The target is eukaryotic translation initiation factor 5A.

Target sequence: MADDDFTVAESGASSTFPMQCSALRKNGYVMLKGRPCKIVDMSTSKTGKHGHAKVHLVGLDIFTQKKYEDICPSTHNMNVPNVTRKDYQVIDVSDGYIGLLDDSGETREDLKVPDGDLGKEIEKKFSNGEQFVVTVMKALDEEHVVGTKVLT

Starting minibinder sequence: SFSGFSPQVRRLLEIQERAVRERGIEDEPEARRYRREALRAAERDDFDEVLELKFELARRFPQ

The two are predicted to dock like this:
Amino acid sequence: MADDDFTVAESGASSTFPMQCSALRKNGYVMLKGRPCKIVDMSTSKTGKHGHAKVHLVGLDIFTQKKYEDICPSTHNMNVPNVTRKDYQVIDVSDGYIGLLDDSGETREDLKVPDGDLGKEIEKKFSNGEQFVVTVMKALDEEHVVGTKVLT
Amino acid sequence: SFSGFSPQVRRLLEIQERAVRERGIEDEPEARRYRREALRAAERDDFDEVLELKFELARRFPQ
């Protein structure tokens, strides 16, 4: 039984929406163990004479990359997170934070340099004077830099 | 002071000045030229030119 705790707090009306498990697709999104995940593998098995199918889902947390799994009856609803992506040009890296410029000319400085190799890449590119873009993903109440792109 | 420039241009100039200070290049002739050119572009409210000059300076004096 799914825990249907829709606590709407801000934009998007809901942080998730329901979708039948049978409607989920590889490379789509789903909540697994309370985390927003990208589906990287799915398999369906039919174990009953009446076609009652179960879906085995494997997802990666879109922020931490931790793997989560779940099994759901194909007719049950799963929560799907509203995931948004926005690209920003990096204009500053200072004190562990990234200065970002959007295409409207607005800036923000509230996002942290990510941990690990991505953060090291961002700091190196900026210190070398490279112009580049980062992708920011937002899901639920989390918003993080998740990648770099070549500025076009 | 940068109080006479648009907020967007002012932010770029502030970032550039901090970078110049952190890199210890305030007295480098080429750095002074980039900074002077950025101020001239800022007087024209030319955001794109200020942005490009900021990155040109950073490429000339990388960390």

However plausible they seem, the structures and binding effects described here are all computed, not measured.

## Variant 1: R18P+K54L

With R18P+K54L, the binder is predicted to bind far worse than the starting design, which serves as the template until a variant improves on it. In that design, Arg18 on helix 1 forms a salt bridge with target Asp92, and Lys54 on helix 3 hydrogen-bonds to the backbone of target Ile91. The variant cannot be placed reliably on the target. Proline is the likelier culprit, since it removes the salt bridge and tends to break helices, but the mutations are not tested separately.

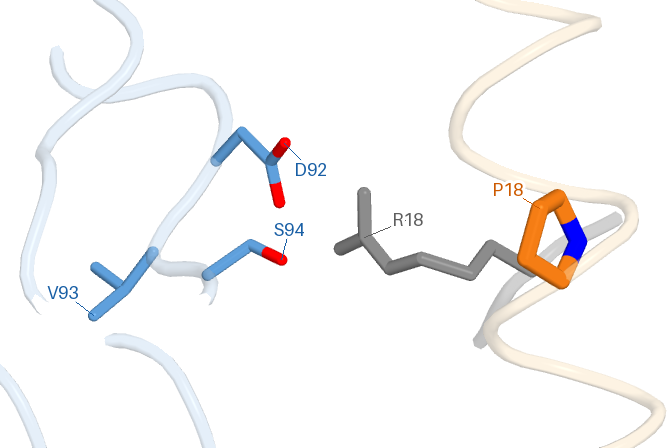
R18P laid onto the template's pose near target Asp92, Val93 and Ser94, with the old side chain gray, the new one orange and target residues blue. Throughout, dashed lines are the polar contacts of just the one model drawn; the text follows the consensus of the predictions, so the two can differ.

## Variant 2: R23K+F47L

R23K+F47L is predicted to bind worse. On helix 1, Lys23 loses the hydrogen bond that arginine makes to the backbone of target Ser127. On helix 3, Phe47 rests against target Leu101, whereas the smaller Leu47 only grazes target Gly105. Binder Gln8 gains contact with that glycine, and binder Leu12 with target Ile91, but these gains apparently fail to compensate.

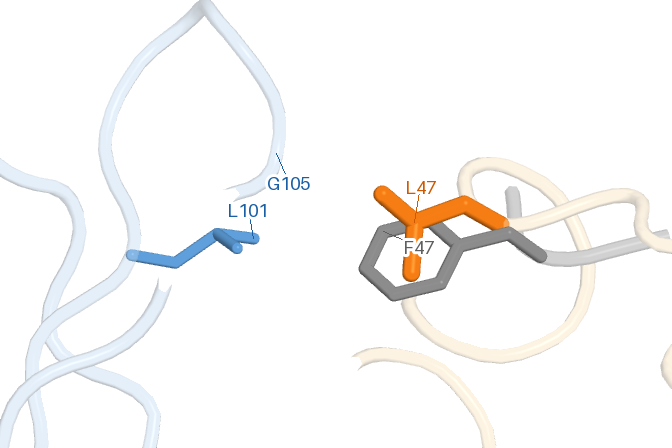
F47L with target Leu101 and Gly105.

## Variant 3: F47W+R59L

The pair F47W+R59L makes predicted binding much worse, and no credible complex emerges. Both positions lie on helix 3. Tryptophan may be too bulky for the place Phe47 occupies against target Leu101, while a leucine side chain cannot reproduce the hydrogen bond from Arg59 to the backbone of target Gly129. Either change could be responsible.

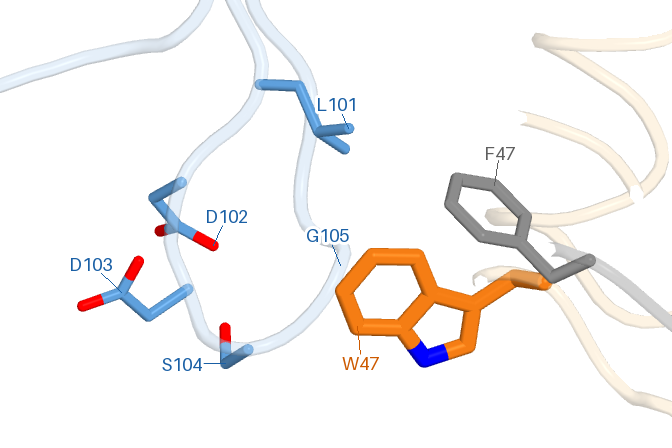
F47W beside the target stretch from Leu101 to Gly105.

## Variant 4: A58K

A58K, on helix 3, is expected to bind worse. Ala58 only skims target Ser127, Asn128 and Gly129, while lysine lies against target Phe126, Ser127 and Gly129. Other contacts appear too, including a hydrogen bond from binder Glu52 to target Gln131. However, binder Arg11 loses its salt bridge to target Asp92, and binder Gln63 its backbone hydrogen bond to target Ser127. Accommodating a long, charged side chain here may shift the binder unfavorably.

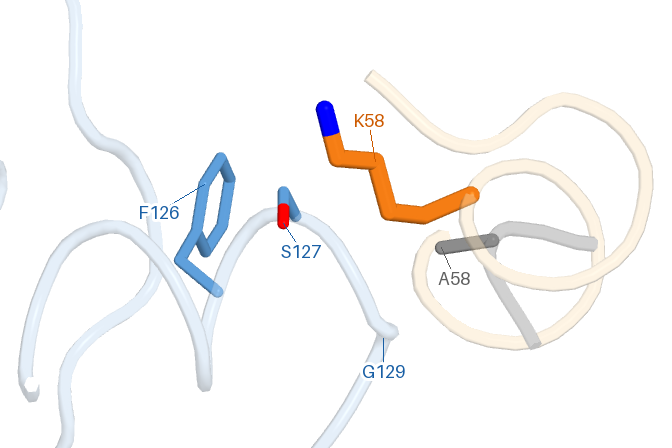
A58K with target Phe126, Ser127 and Gly129.

## Variant 5: F47K

For F47K, the prediction is far worse binding. The template's contact between Phe47 and target Leu101 gives way to a model with no dependable binding position. A charged amine is probably a poor substitute for an aromatic ring against this nonpolar strand residue.

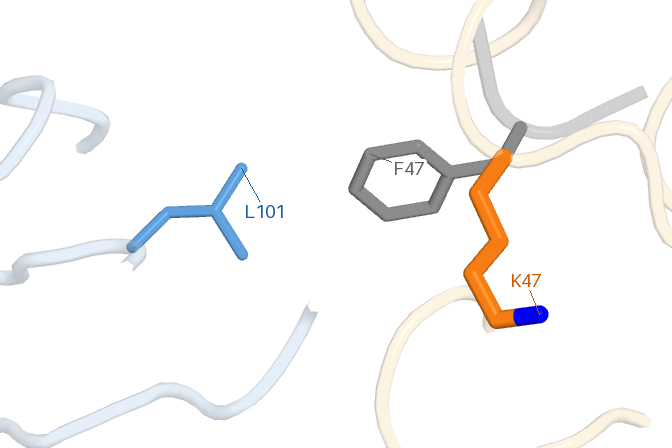
F47K with target Leu101.

## Variant 6: P62I

P62I, in the binder's terminal loop, is predicted to bind worse. Proline lightly touches target Ser127 and Asn128. Isoleucine makes fuller contact with Asn128, but neighboring binder Gln63 loses its backbone hydrogen bond to Ser127. Proline's rigidity may help hold the tail in position for that bond.

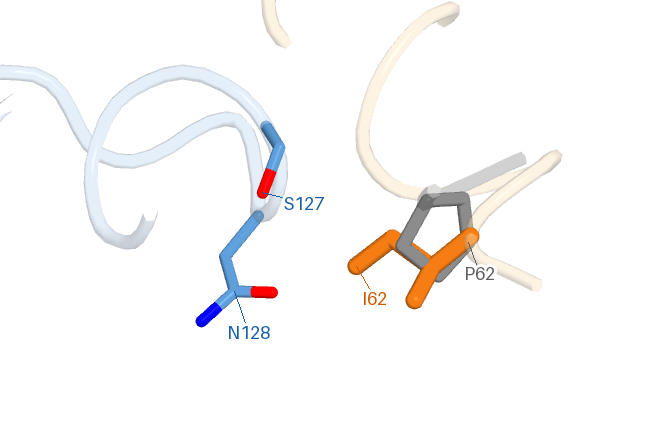
P62I with target Ser127 and Asn128.

## Variant 7: F55K

With F55K, modelled binding is much worse. In the template, this helix 3 ring lies across target Phe126 and the loop of Gly129, Glu130 and Gln131. The lysine variant finds no convincing placement, which suggests that a flexible, charged chain cannot replace the ring's broad nonpolar face.

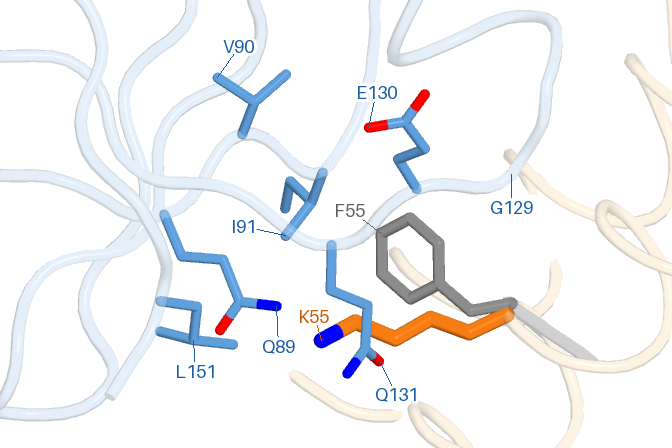
F55K laid onto the template's pose, near target Gln89 to Ile91 and Gly129 to Gln131.

## Variant 8: R23K

On its own, R23K is predicted to bind about as well as the template, and it is not kept. The hydrogen bond to the backbone of target Ser127 dwindles to a faint contact, so that bond seems dispensable. This points to F47L as the likely source of the loss in variant 2.

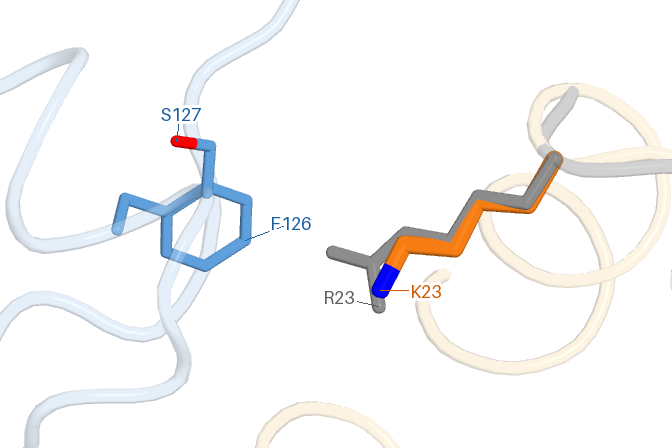
R23K with target Phe126 and Ser127.

## Variant 9: L12P

L12P is expected to bind far worse. Leu12 only brushes target Ile91, so lost contact hardly explains why the variant has no reliable pose. More likely, proline distorts helix 1, because it lacks the backbone amide hydrogen that a helix needs.

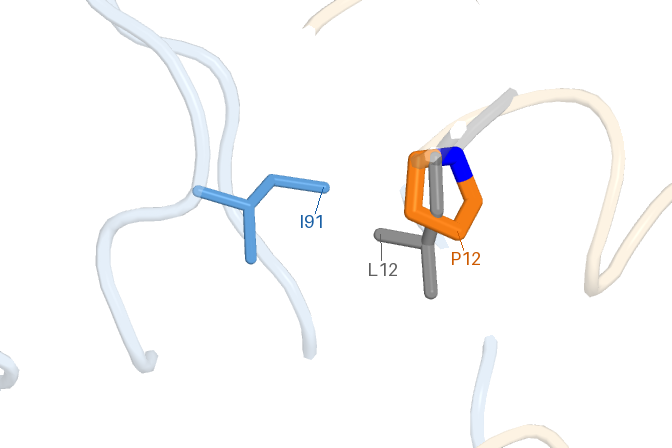
L12P laid onto the template's pose beside target Ile91.

## Variant 10: A19I

A19I is predicted to bind better and becomes the template. Ala19, on helix 1, has no consistent contact with the target, while isoleucine just reaches target Phe126. The larger nonpolar side chain may begin to fill a gap beside that ring, though so light a contact is only a partial explanation.

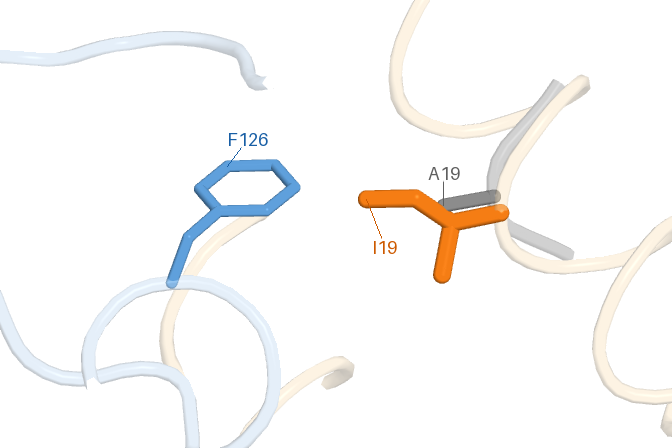
A19I with target Phe126.

## Variant 11: I15F+R18Y

Adding I15F+R18Y to the new template makes predicted binding far worse. Both helix 1 residues normally meet target Asp92, Ile15 through packing and Arg18 through a salt bridge. With aromatic rings in their place, the binder's position becomes uncertain. Crowding, loss of the positive charge, or both could account for this.

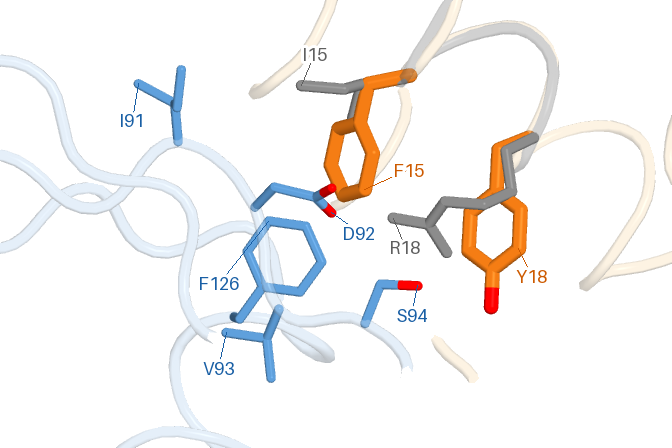
I15F+R18Y laid onto the template's pose near target Ile91 to Ser94 and Phe126.

## Variant 12: F55Y

The F55Y variant is computed to bind worse. Phe55 lies along target Gly129, Glu130 and Gln131. Tyrosine retains Gln131 but otherwise turns to the target strand, hydrogen-bonding to Gln89 and the backbone of Val90. The new bonds may not repay the lost loop packing and the cost of stripping water from the hydroxyl.

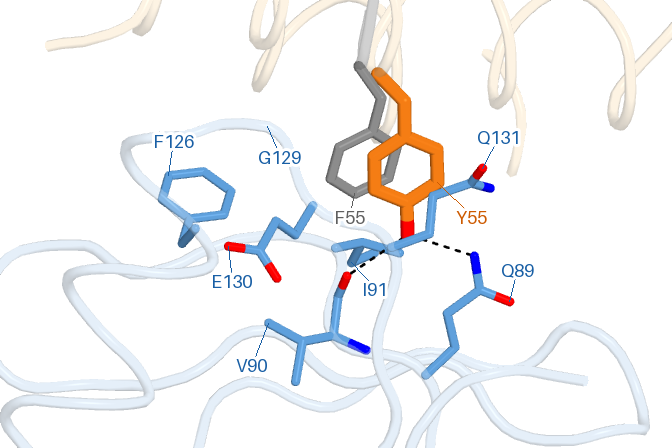
F55Y with target Gln89 to Ile91, Phe126 and Gly129 to Gln131.

## Variant 13: R11Y+R59N

R11Y+R59N is predicted to bind worse. On helix 1, Arg11 forms salt bridges with target Asp92 and Glu109; tyrosine instead sits against target Ile91, Thr107 and Glu109, hydrogen-bonding to the last. On helix 3, Asn59 bonds to the backbone of target Asn128, giving up arginine's hold on Gly129. Losing positive charge near an acidic surface may hurt, but each mutation's share is unknown.

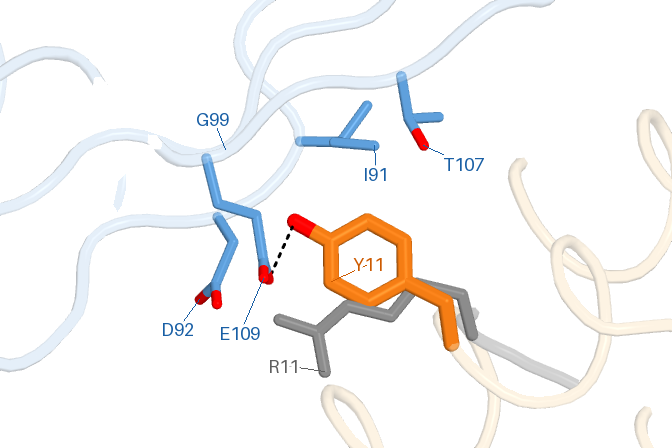
R11Y with target residues including Ile91, Asp92, Thr107 and Glu109.

## Variant 14: D45N+F55P

Predicted binding is much worse with D45N+F55P, and the complex is no longer well defined. Binder Asp45 sits in a loop without lasting target contact, so suspicion falls on Pro55. It removes the ring that covers target Gly129 to Gln131 and probably disrupts helix 3 as well.

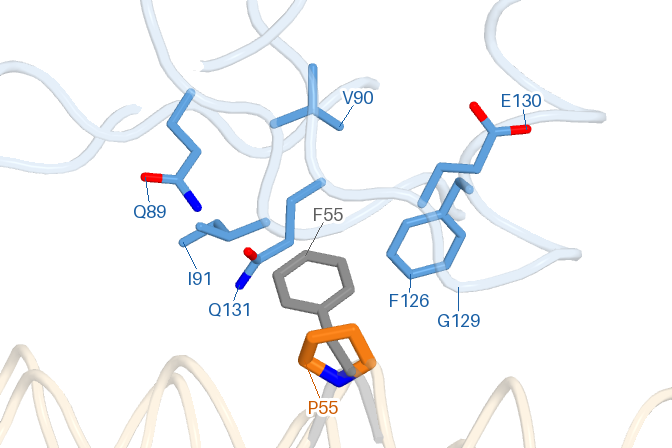
F55P with target Gln89 to Ile91, Phe126 and Gly129 to Gln131.

## Variant 15: I15L

I15L is predicted to bind far worse. Ile15 rests on target Asp92, and leucine touches both Asp92 and target Ile91, but binder Arg11 loses its salt bridge to Asp92. Moving the side chain's branch point may disturb the fit around this aspartate, although the contacts do not explain so large a drop.

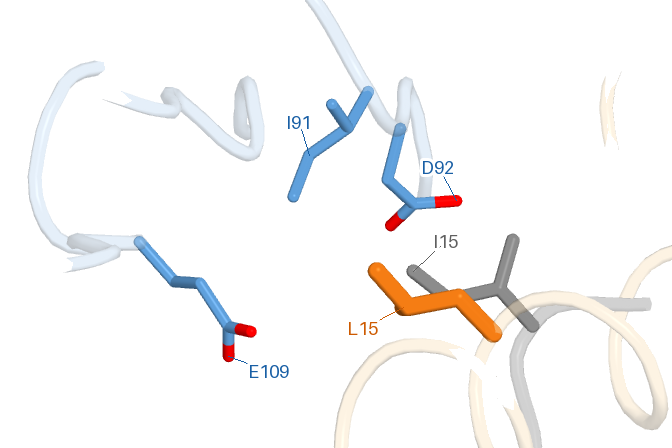
I15L with target Ile91, Asp92 and Glu109.

## Variant 16: K54M

With K54M, the binder is predicted to bind better, so this mutation joins A19I in the template. Lysine's hydrogen bond to the backbone of target Ile91 is replaced by light contact with Ile91 and target Phe126. Methionine offers similar reach without a charge, which probably suits these nonpolar neighbors more than the hydrogen bond does.

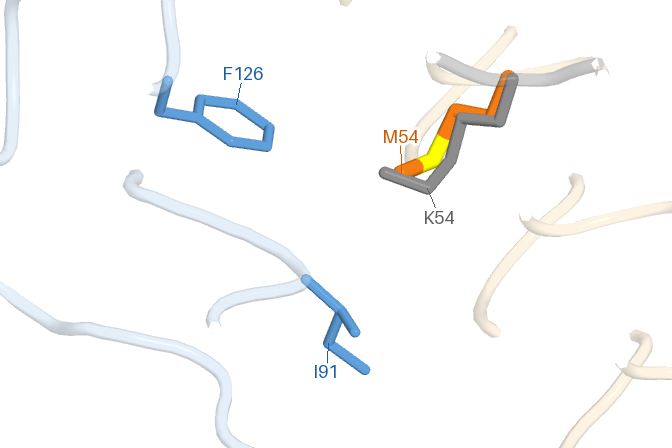
K54M with target Ile91 and Phe126.

## Variant 17: F55Q

F55Q is expected to bind much worse. In the current template, Phe55 covers target Phe126 and Gly129 to Gln131; with glutamine, no trustworthy pose remains. Since glutamine is neutral, the result suggests that losing the ring is damaging even without the charge introduced in variant 7.

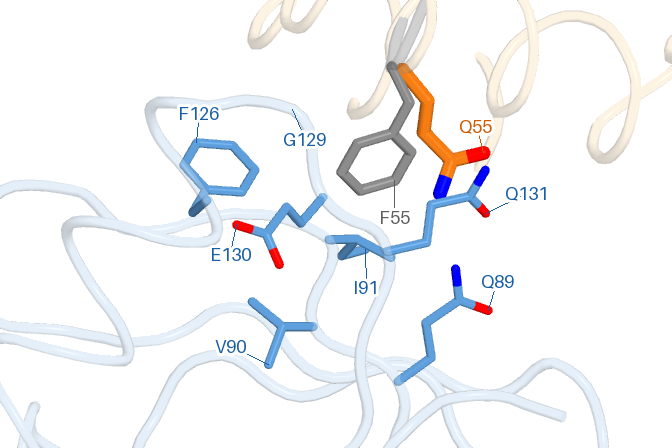
F55Q laid onto the template's pose near target Gln89 to Ile91, Phe126 and Gly129 to Gln131.

## Variant 18: E22R+A58L

E22R+A58L gives better predicted binding, and both mutations enter the template. On helix 1, Glu22 has no stable target partner, whereas Arg22 forms a salt bridge with target Asp92 and hydrogen-bonds to target Ser94 and the Val93 backbone. Leu58 settles against target Phe126, reaching farther than alanine without the charge of the lysine in variant 4.

Elsewhere, binder Gln8 engages target Ser104 and Gly105, and binder Arg11 trades its Asp92 salt bridge for contact with target Thr107. Binder Arg18 and Leu51 let go of target Val93 and Ile91, respectively. Both mutations make chemical sense, but neither can be credited alone.

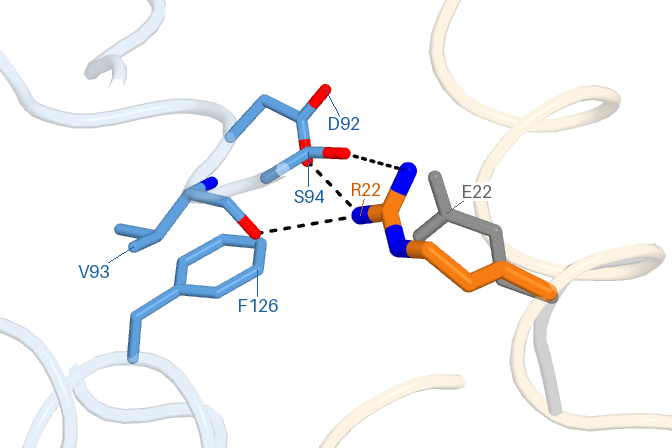
E22R with target Asp92, Val93, Ser94 and Phe126, the old binder laid onto the new pose.

## Variant 19: I15Q

The I15Q variant is predicted to bind worse. Isoleucine nestles against target Ile91 and Asp92; glutamine stays against Asp92 and hydrogen-bonds to it and to the Ile91 backbone. Meanwhile, binder Arg18 loses its salt bridges to target Asp92 and Glu109, and binder Gln8 its bond to the backbone of target Ser104. The new polar contacts seem to displace more valuable ones.

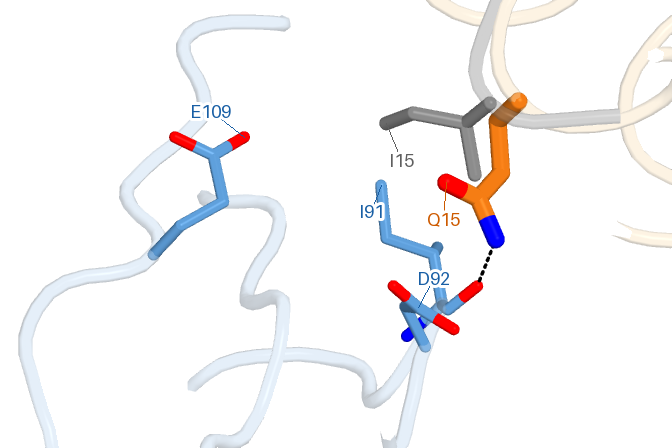
I15Q with target Ile91, Asp92 and Glu109.

## The final design and what the target favors

The best design is variant 18, which carries A19I+E22R+K54M+A58L. It is predicted to bind far better than the start, with a confidently modelled interface.

Final sequence: SFSGFSPQVRRLLEIQERIVRRRGIEDEPEARRYRREALRAAERDDFDEVLELMFELLRRFPQ

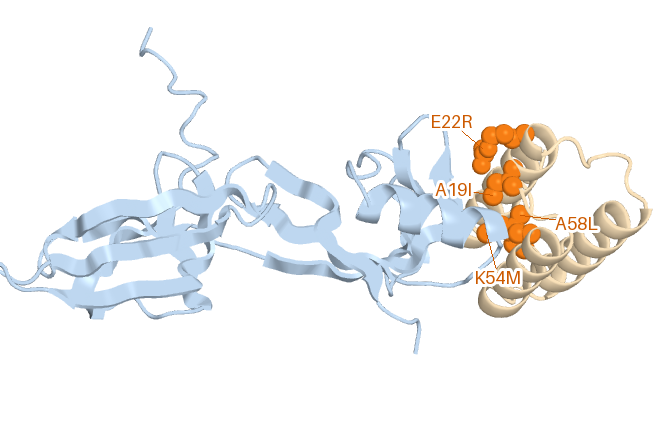
The final complex, with the target pale blue, the binder pale orange and side chains that differ from the start as orange spheres.

On helix 1, the predictions favor arginines at binder positions 11, 18 and 22, facing the acidic patch of target Asp92 and Glu109. Among them sit Ile15, preferred over both leucine and glutamine, and Ile19, which in the final model lies against target Asp92 and Phe126.

On helix 3, they favor nonpolar side chains: Phe47 and Leu51 against target Leu101, Met54 against target Ile91, and Leu58 against target Phe126. Binder Phe55 spans target Ile91, Phe126 and the Gly129 to Gln131 loop, and no replacement tried matches it, even tyrosine. Toward the binder's end, Arg59 and Gln63 hydrogen-bond to the target backbone, with Pro62 perhaps steadying the tail.

The predictions argue against proline within the helices, lysine at positions 47, 54, 55 or 58, and exchanging well-fitted nonpolar side chains at positions 15 and 55 for extra hydrogen bonds.